Student: The target is a ferredoxin from Bacteria candidate phyla: MDTEKIKIGKLMIDRNLCIGAASCIAVAPSTFELDPDNKAVLRRKAMPPTSDATARADLEDQGVDDEMLLLAAKSCPTQAIIVYDEEGKQIYP
The binder is a nanobody, and its starting sequence is: QVQLVESGGGLVQAGGSLRLSCAASGSTFSIFFAGWYRQAPGKERELVAAILIHLDETYYADSVKGRFTISRDNAKNTVYLQMNSLKPEDTAVYYCAAFTLSPKQGYWGQGTQVTVSS

Backbone model:
């Protein structure tokens, strides 16, 4: 499947599933960081990082493509990063 | 407790090939993600290729698709990057990275220089 056709609308992080493996940060360091509890959070424009559902347009770095964001989510061994399309449909996991 | 040692870098003419190796030693049994990154002078480090071991999937940056192949040899705890049809734009220091679950940690090699002359 050609993953270049996907369009991500929002992401969120399930803090209960996140174990701090940090692979998502290695993949997309301008989008993900670890918080003080060693949980991945989303970096946002002019807002504190969060695990809450965050629209693609509100992410700090608008230059990271959707394929890279999906890779970051897939890199998570506990599937803690949840990806939705522009219509709000969950596309990963 | 994991050490990564890169090898295989060097000087090659455009159109040539190189094979990079990343040998992992120590407590390597829980590696779930491995990848190759590169950083050229004046540029940010970029992910070139990755293996998602837990999903048995690979990733390639658009700039290297069709030319580079990532693979691994479980018996040797080694990840490879086969680089074909090299271009001067591929000139960079190449780093391998591996992430483990036990312990939860990322490891990076010290890098190997690849220089592609025209």
């Amino acid at each position: 499947m050609d993953t270049e056709k996907i369009k991500i609308g929002k992401l969120m992080i399930d803090r209960n599933l996140c174990i701090g493996a940090a692979s998502c940060i290695a993949v997309a360091p301008s989008t993900f960081e670890l918080d003080p509890d060693n949980k991945a959070v989303l970096r946002r424009k002019a807002m504190p990082p969060t695990s809450d559902a965050t629209a693609r347009a509100d992410l700090e770095d608008q230059g990271v493509d959707d394929e890279m964001l999906l890779l970051a989510a897939k890199s998570c061994p506990t599937q803690a990063i949840i990806v939705y399309d522009e219509e709000g449909k969950q596309i990963y996991p | 407790q994991v050490q990564l040692v890169e090898s295989g870098g060097g000087l090659v003419q455009a159109g040539g090939s190189l094979r990079l190796s990343c040998a992992a030693s120590g407590s390597t049994f829980s590696i779930f993600f491995a990848g190759w990154y590169r950083q050229a002078p004046g540029k940010e480090r970029e992910l070139v290729a990755a293996i998602l071991i837990h999903l048995d999937e690979t990733y390639y940056a658009d700039s290297v698709k069709g030319r580079f192949t990532i693979s691994r040899d479980n018996a040797k705890n080694t990840v490879y990057l086969q680089m074909n049809s090299l271009k001067p734009e591929d000139t960079a220091v190449y780093y391998c990275a591996a992430f483990t679950l036990s312990p939860k940690q990322g490891y990076w090699g010290q890098g190997t220089q690849v220089t592609v002359s025209s």
Residues are counted straight along each chain, and every structure and binding effect discussed here is computed, not measured.

Student: The first design is E57L. E57 sits in the binder's CDR2 and forms a salt bridge with target K74. Does the binder bind the target better with E57L, by prediction?

Tutor: No, far worse is the prediction, so the starting design remains the running best. The model can't settle on a placement for L57, so no new contacts can be read. The likely reason is charge: leucine has none, which leaves K74 without its partner.

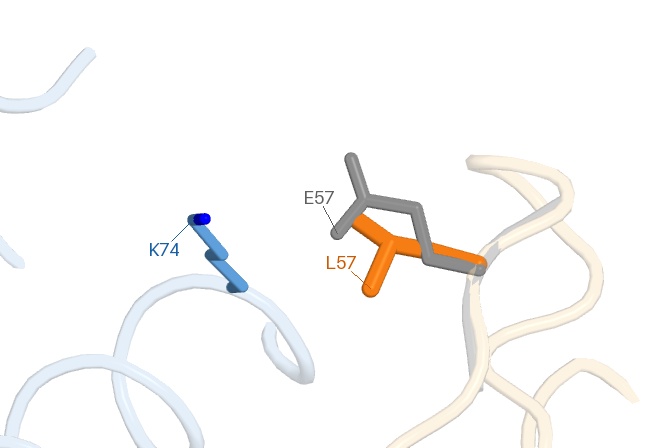
E57L in the binder beside target K74, with the old side chain in gray, the new one in orange and the target residue in blue. These views use one predicted model apiece and draw its polar contacts as dashes; the text goes by what most predictions agree on, which may be fewer bonds.

Student: Next is H54D, also in CDR2. H54 hydrogen-bonds through its side chain to the backbone of target K74 and rests against S75. Relative to the running best, would H54D be expected to raise or lower binding to the target?

Tutor: Lower it, most likely; the design is predicted to be worse and is dropped. D54 has no lasting contact with the target. Its negative charge might seem welcome near K74, but aspartate is smaller than histidine and probably gives up both the hydrogen bond and the contact with S75.

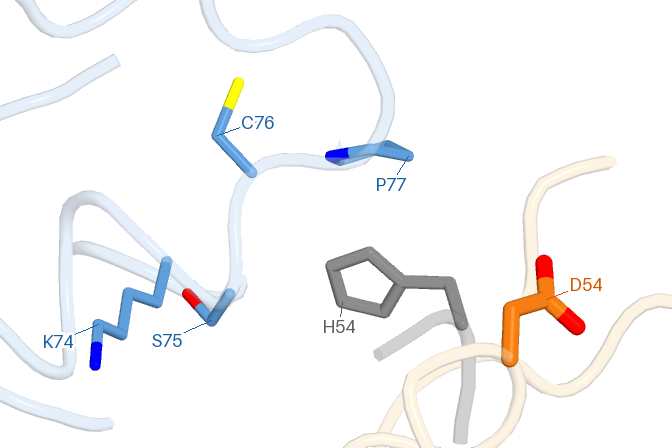
H54D in the binder, with target residues K74, S75, C76 and P77.

Student: Back to position 57, now with E57N. The glutamate still has its salt bridge with target K74. Give me a call on E57N: keep, cut, or indifferent?

Tutor: Cut; predicted binding is far worse. The model gives no reliable placement for N57. Asparagine is polar but uncharged, so, as with leucine, the salt bridge can't form. Polarity alone doesn't seem to be enough here.

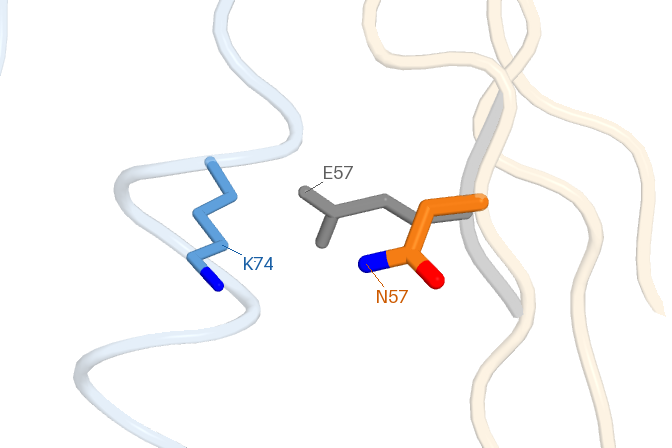
E57N laid onto the earlier design's pose, beside target K74.

Student: F99N moves to CDR3, where F99 lies against target residues A22, S23 and A26. Does the F99N variant enhance predicted binding of the binder to the target?

Tutor: No, predicted binding is about the same, so the starting design stays in front. N99 keeps only the contact with S23. Losing the ring's contacts with two alanines costs little in the prediction, perhaps because a polar side chain is acceptable beside a serine.

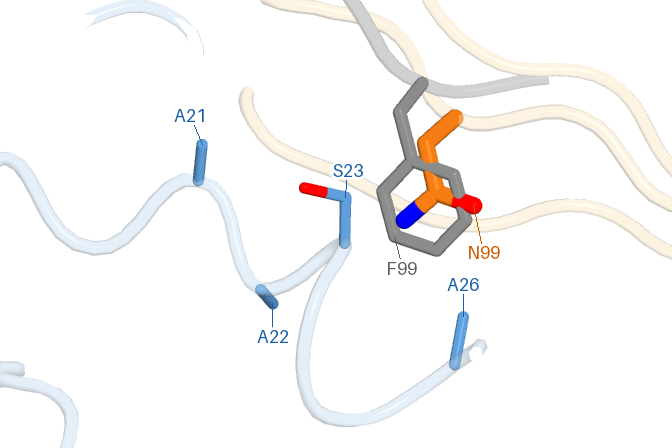
F99N in the binder, with target residues A21, A22, S23 and A26.

Student: The next design combines F32Y, F99D and K104L. F32, in CDR1, touches target A21, S23 and P77. F99 touches A22, S23 and A26. K104, in CDR3, lies along I19 and hydrogen-bonds to its backbone. Could you give me your verdict on the trio: a predicted help, a hindrance, or neither?

Tutor: A hindrance; binding is predicted to be worse, and none of the three is kept. Y32 holds on to P77 alone and D99 to S23 alone, while L104 spreads over I19, G20 and A21. Elsewhere, the binder's Y59 loses its contact with target M68. The new contacts at 104 evidently don't make up for the rest, but the trio can't show which substitution does the harm.

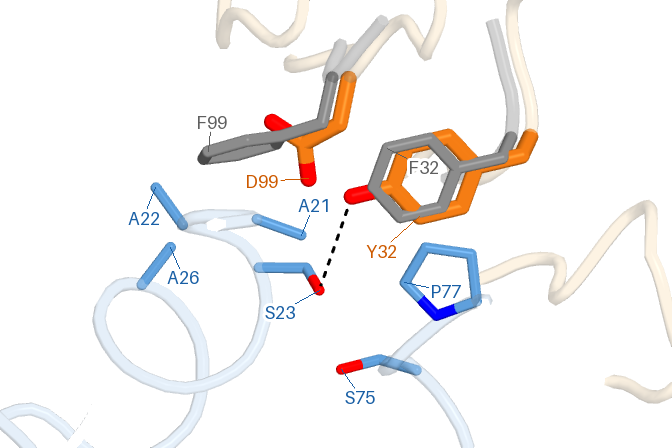
F32Y and F99D in the binder, with target residues A21, A22, S23, A26, S75 and P77.

Student: Now F33Y on its own. F33 is in CDR1, against target V27 and S75. Does the binder bind the target better with F33Y, by prediction?

Tutor: Yes, better, and F33Y is carried forward into a new running best. Y33 stays against V27 and now meets S23 in place of S75. Tyrosine keeps the aromatic ring and adds a hydroxyl, which may suit a patch where a valine lies near serines.

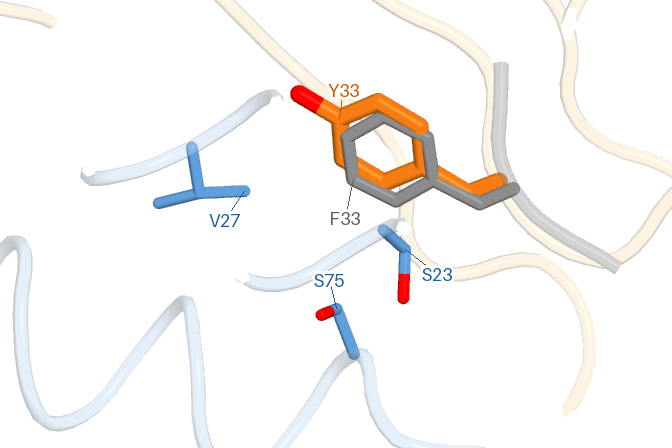
F33Y in the binder, with target residues S23, V27 and S75.

Student: With Y33 in place, the next substitution is S102F in CDR3. S102 has no steady contact with the target. Relative to the running best, would S102F be expected to raise or lower binding?

Tutor: Raise it, most likely; the design is predicted to be better and becomes the running best. Yet F102 has no steady contact with the target either, so the contacts don't explain the gain. An effect on the shape of the CDR3 loop is possible, but nothing here shows it.

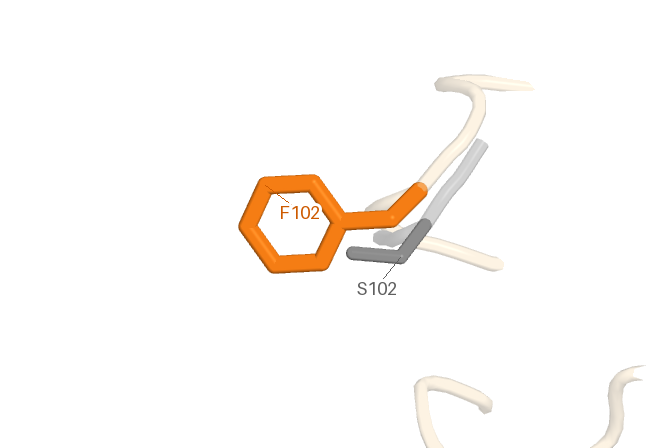
S102F in the binder, where no target residue is close enough to be drawn.

Student: H54F returns to CDR2. H54 still has its hydrogen bond to the backbone of target K74 and its contact with S75. Give me a call on H54F: keep, cut, or indifferent?

Tutor: Cut; predicted binding is far worse. F54 gets no dependable placement. Phenylalanine is aromatic like histidine, but its side chain can't hydrogen-bond, so a ring by itself probably isn't what this spot needs.

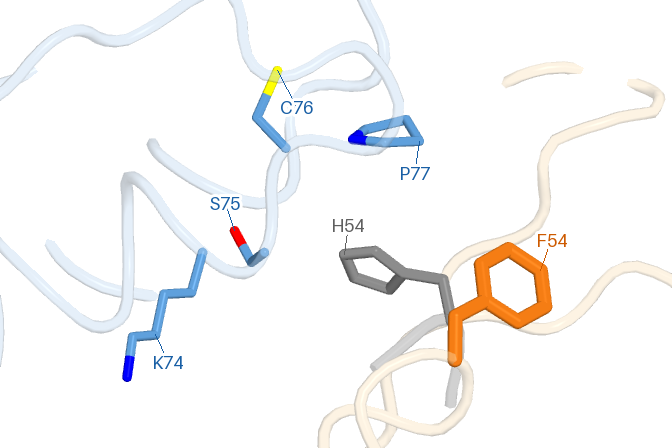
H54F in the binder, with target residues K74, S75, C76 and P77.

Student: Then K104P, in CDR3. K104 contacts target I19 and hydrogen-bonds to its backbone. Does the K104P variant enhance predicted binding?

Tutor: No, predicted binding is about the same, and the running best keeps K104. P104 can't make the lysine's hydrogen bond, but it rests against both I19 and A21. Meanwhile the binder's Y33 loses its contact with S23. The nonpolar contact gained may roughly offset what is lost.

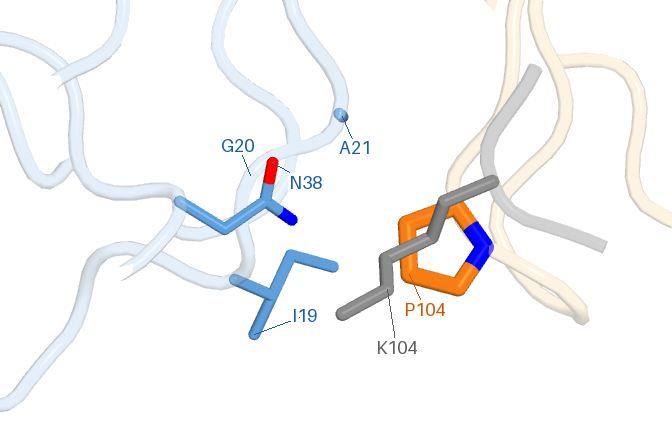
K104P in the binder, with target residues I19, G20, A21 and N38.

Student: L101Y is also in CDR3, where L101 sits against target P77. Could you give me your verdict on L101Y: a predicted help, a hindrance, or neither?

Tutor: A hindrance, and a large one: binding is predicted to be far worse. Y101 still touches P77, so the listed contacts don't account for the drop. Tyrosine is bulkier and more polar than leucine, and either difference could matter.

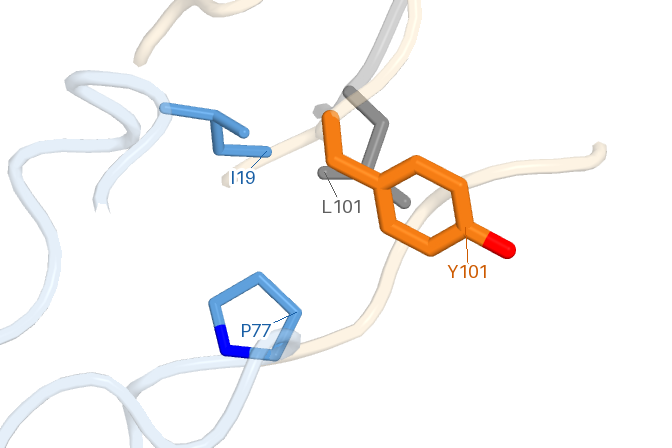
L101Y in the binder, with target residues I19 and P77.

Student: The next design makes three substitutions: F32H, Y33F and K104T. F32 touches target A21, S23 and P77; Y33 touches S23 and V27; K104 contacts I19 and hydrogen-bonds to its backbone. Does the binder bind the target better with all three, by prediction?

Tutor: No, far worse. H32 gains a hydrogen bond to the backbone of S75 but keeps only P77 of its former contacts. F33 goes back to V27 and S75, and T104 touches A21 instead of I19. Y33F undoes a change that was predicted to help, so it may contribute, but the blame can't be divided among the three.

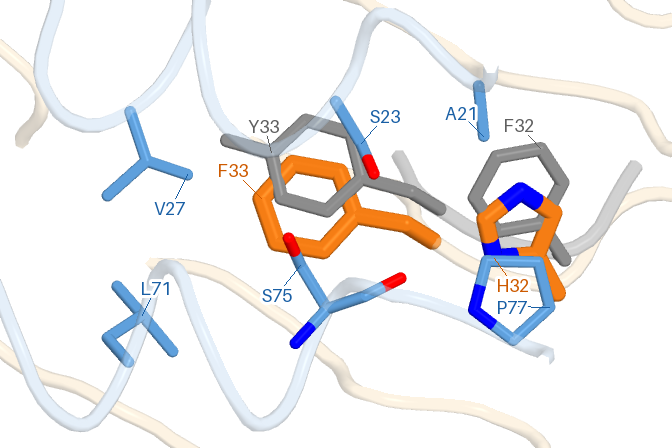
F32H and Y33F in the binder, with target residues A21, S23, V27, L71, S75 and P77.

Student: Y59N is in CDR2. Y59 covers target E67, M68 and L71. Relative to the running best, would Y59N be expected to raise or lower binding?

Tutor: Lower it, most likely, and by a wide margin. N59 has no trustworthy placement. Asparagine is small and lacks a ring, so it probably can't cover the nonpolar surface of M68 and L71 as tyrosine does.

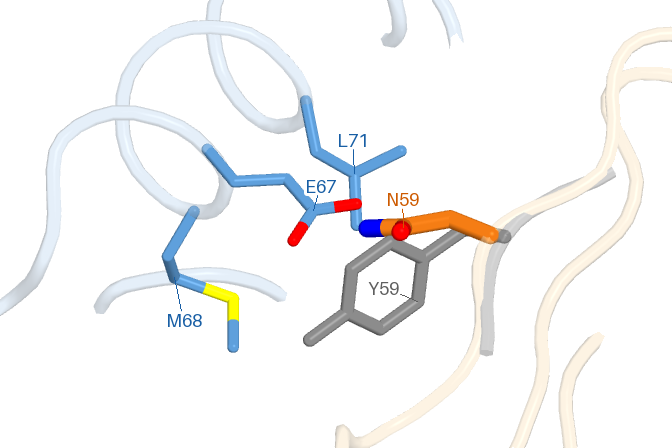
Y59N laid onto the earlier design's pose, with target residues E67, M68 and L71.

Student: H54N is another substitution for the histidine that hydrogen-bonds to the backbone of target K74 and touches S75. Give me a call on H54N: keep, cut, or indifferent?

Tutor: Cut; binding is predicted to be worse. N54 makes no lasting contact with the target. Asparagine can hydrogen-bond, but it is smaller than histidine and may simply fall short.

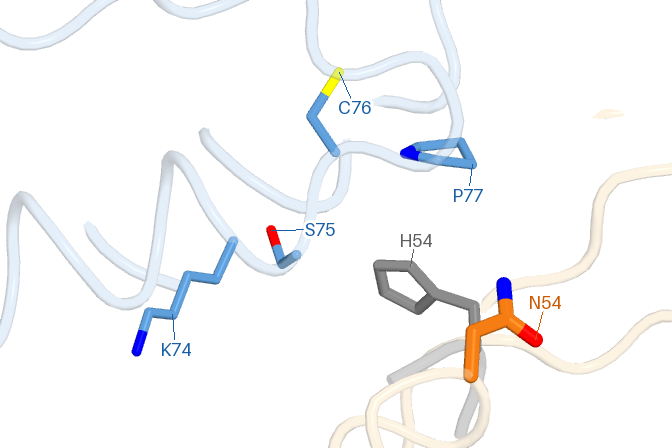
H54N in the binder, with target residues K74, S75, C76 and P77.

Student: E57D keeps the negative charge that pairs with target K74. Does the E57D variant enhance predicted binding?

Tutor: No, it reduces predicted binding severely. D57 makes only marginal contact with K74. Aspartate carries the same charge on a side chain one carbon shorter, so reach seems to matter here as well as charge.

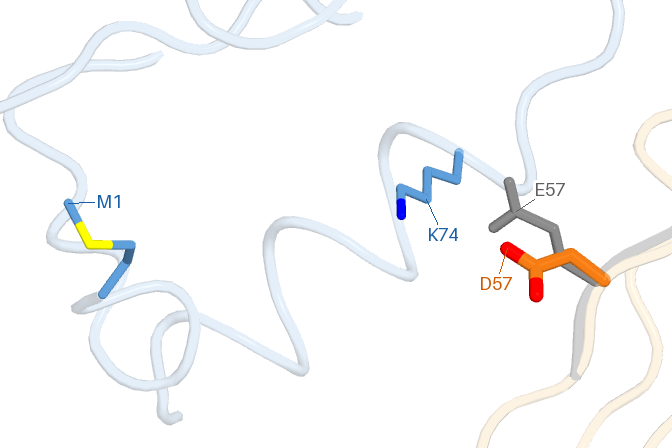
E57D in the binder, with target residues M1 and K74.

Student: F32Q tests CDR1 alone, replacing the phenylalanine that touches target A21, S23 and P77. What is your verdict on F32Q: a predicted help, a hindrance, or neither?

Tutor: A hindrance; predicted binding is far worse. The model can't place Q32 with any certainty. Glutamine is polar and has no ring, so it is probably a poor substitute against an alanine and a proline.

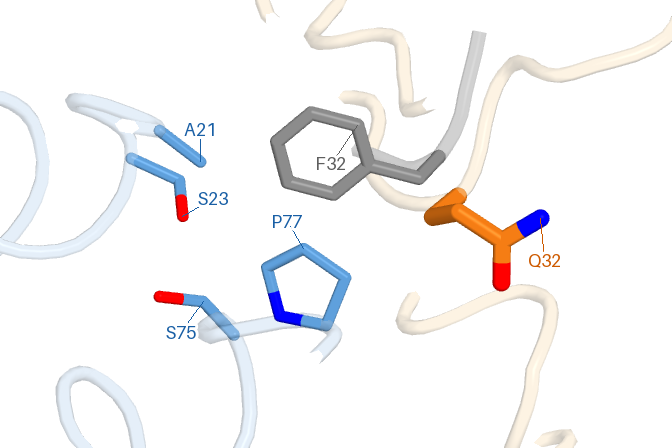
F32Q in the binder, with target residues A21, S23, S75 and P77.

Student: Another trio: E57D, F99M and L101W. E57 pairs with target K74, F99 lies against A22, S23 and A26, and L101 against P77. Does the binder bind better with these three, by prediction?

Tutor: No, far worse. None of the three new side chains is placed reliably. E57D alone was already predicted to be very costly, which could account for the result, so F99M and L101W can't be judged from it.

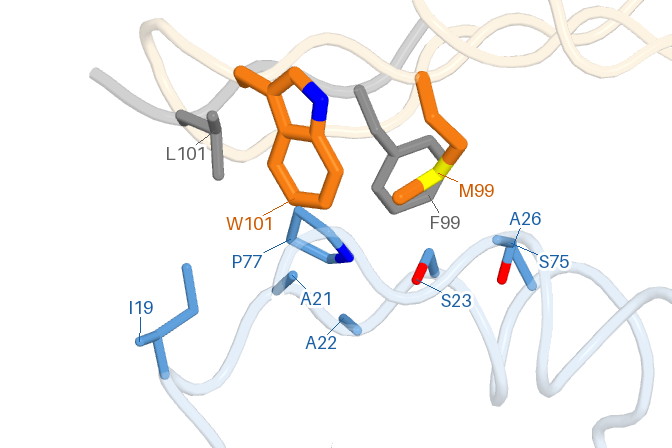
F99M and L101W in the binder, with target residues I19, A21, A22, S23, A26, S75 and P77.

Student: Next come F32Q, Y33L and L101G together. F32 touches target A21, S23 and P77; Y33 touches S23 and V27; L101 touches P77. Would this design be expected to raise or lower binding?

Tutor: Lower it, most likely, and by a lot. The whole binder shifts on the target. Q32 keeps P77, L33 keeps S23 and V27, and G101 has only faint contacts. F102 and P103 gain contacts, but H54 loses its hold on K74 and S75, and K104 its hydrogen bond to I19. F32Q was predicted to be very harmful alone; the shares of the other two are unknown.

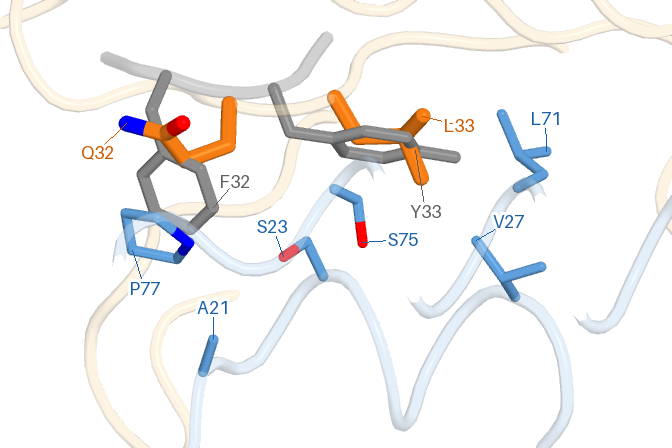
F32Q and Y33L in the binder, with target residues A21, S23, V27, L71, S75 and P77.

Student: Now Y59W, T100I and K104P together. Y59 covers target E67, M68 and L71; T100, in CDR3, has no steady contact; K104 touches I19 and hydrogen-bonds to its backbone. Keep, cut, or indifferent?

Tutor: Keep; predicted binding improves, and all three are carried forward. W59 covers the same three residues and adds a hydrogen bond to E67. I100 still has no steady contact, and P104 rests on I19 and A21. The binder's K65 loses its salt bridge with E67. K104P alone was predicted to be neutral, so the larger ring at 59 is a plausible source of the gain, but T100I or the combination could also be responsible.

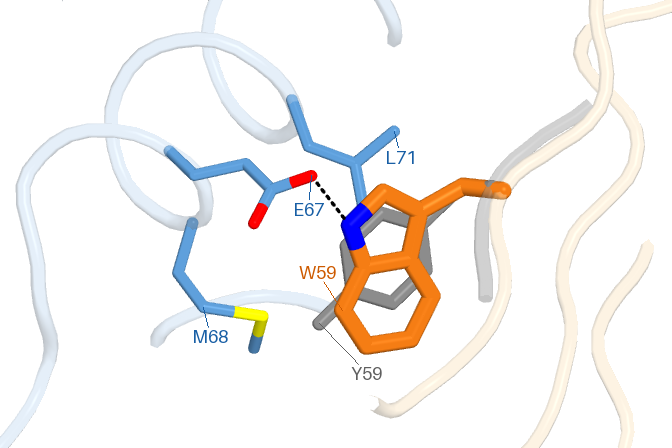
Y59W in the binder, with target residues E67, M68 and L71.

Student: Which design ends up as the overall best?

Tutor: That last one, predicted to bind far better than the start. It carries F33Y, Y59W, T100I, S102F and K104P: QVQLVESGGGLVQAGGSLRLSCAASGSTFSIFYAGWYRQAPGKERELVAAILIHLDETWYADSVKGRFTISRDNAKNTVYLQMNSLKPEDTAVYYCAAFILFPPQGYWGQGTQVTVSS

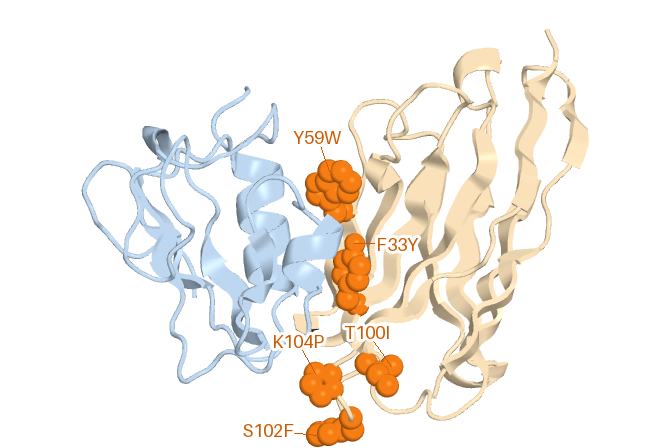
The whole final complex, with the target in pale blue, the binder in pale orange and the side chains that differ from the start as orange spheres.

Student: So what does this target want from a binder?

Tutor: The predictions favor a negative charge with the right reach at 57, facing K74: glutamate does this, while aspartate, asparagine and leucine all fail badly. At 54 they favor histidine, which both hydrogen-bonds and touches S75; aspartate, asparagine and phenylalanine all do worse.

Position 59 wants a large aromatic side chain over E67, M68 and L71. Asparagine is to be avoided, and tryptophan looks promising, though it was tested only in company. Position 32 favors phenylalanine against A21, S23 and P77, and glutamine is a poor choice; tyrosine and histidine appeared only in losing combinations. Tyrosine at 33 is preferred to phenylalanine.

At 101, leucine is the safe choice near P77, since tyrosine is predicted to be very costly. Positions 99 and 104 are more forgiving: F99N and K104P were each about neutral alone. Phenylalanine at 102 helps for reasons the contacts don't show.

The broad lesson is to match K74's charge at the right length, cover the nonpolar patches with fitting side chains, and avoid small or polar replacements where a ring does the covering.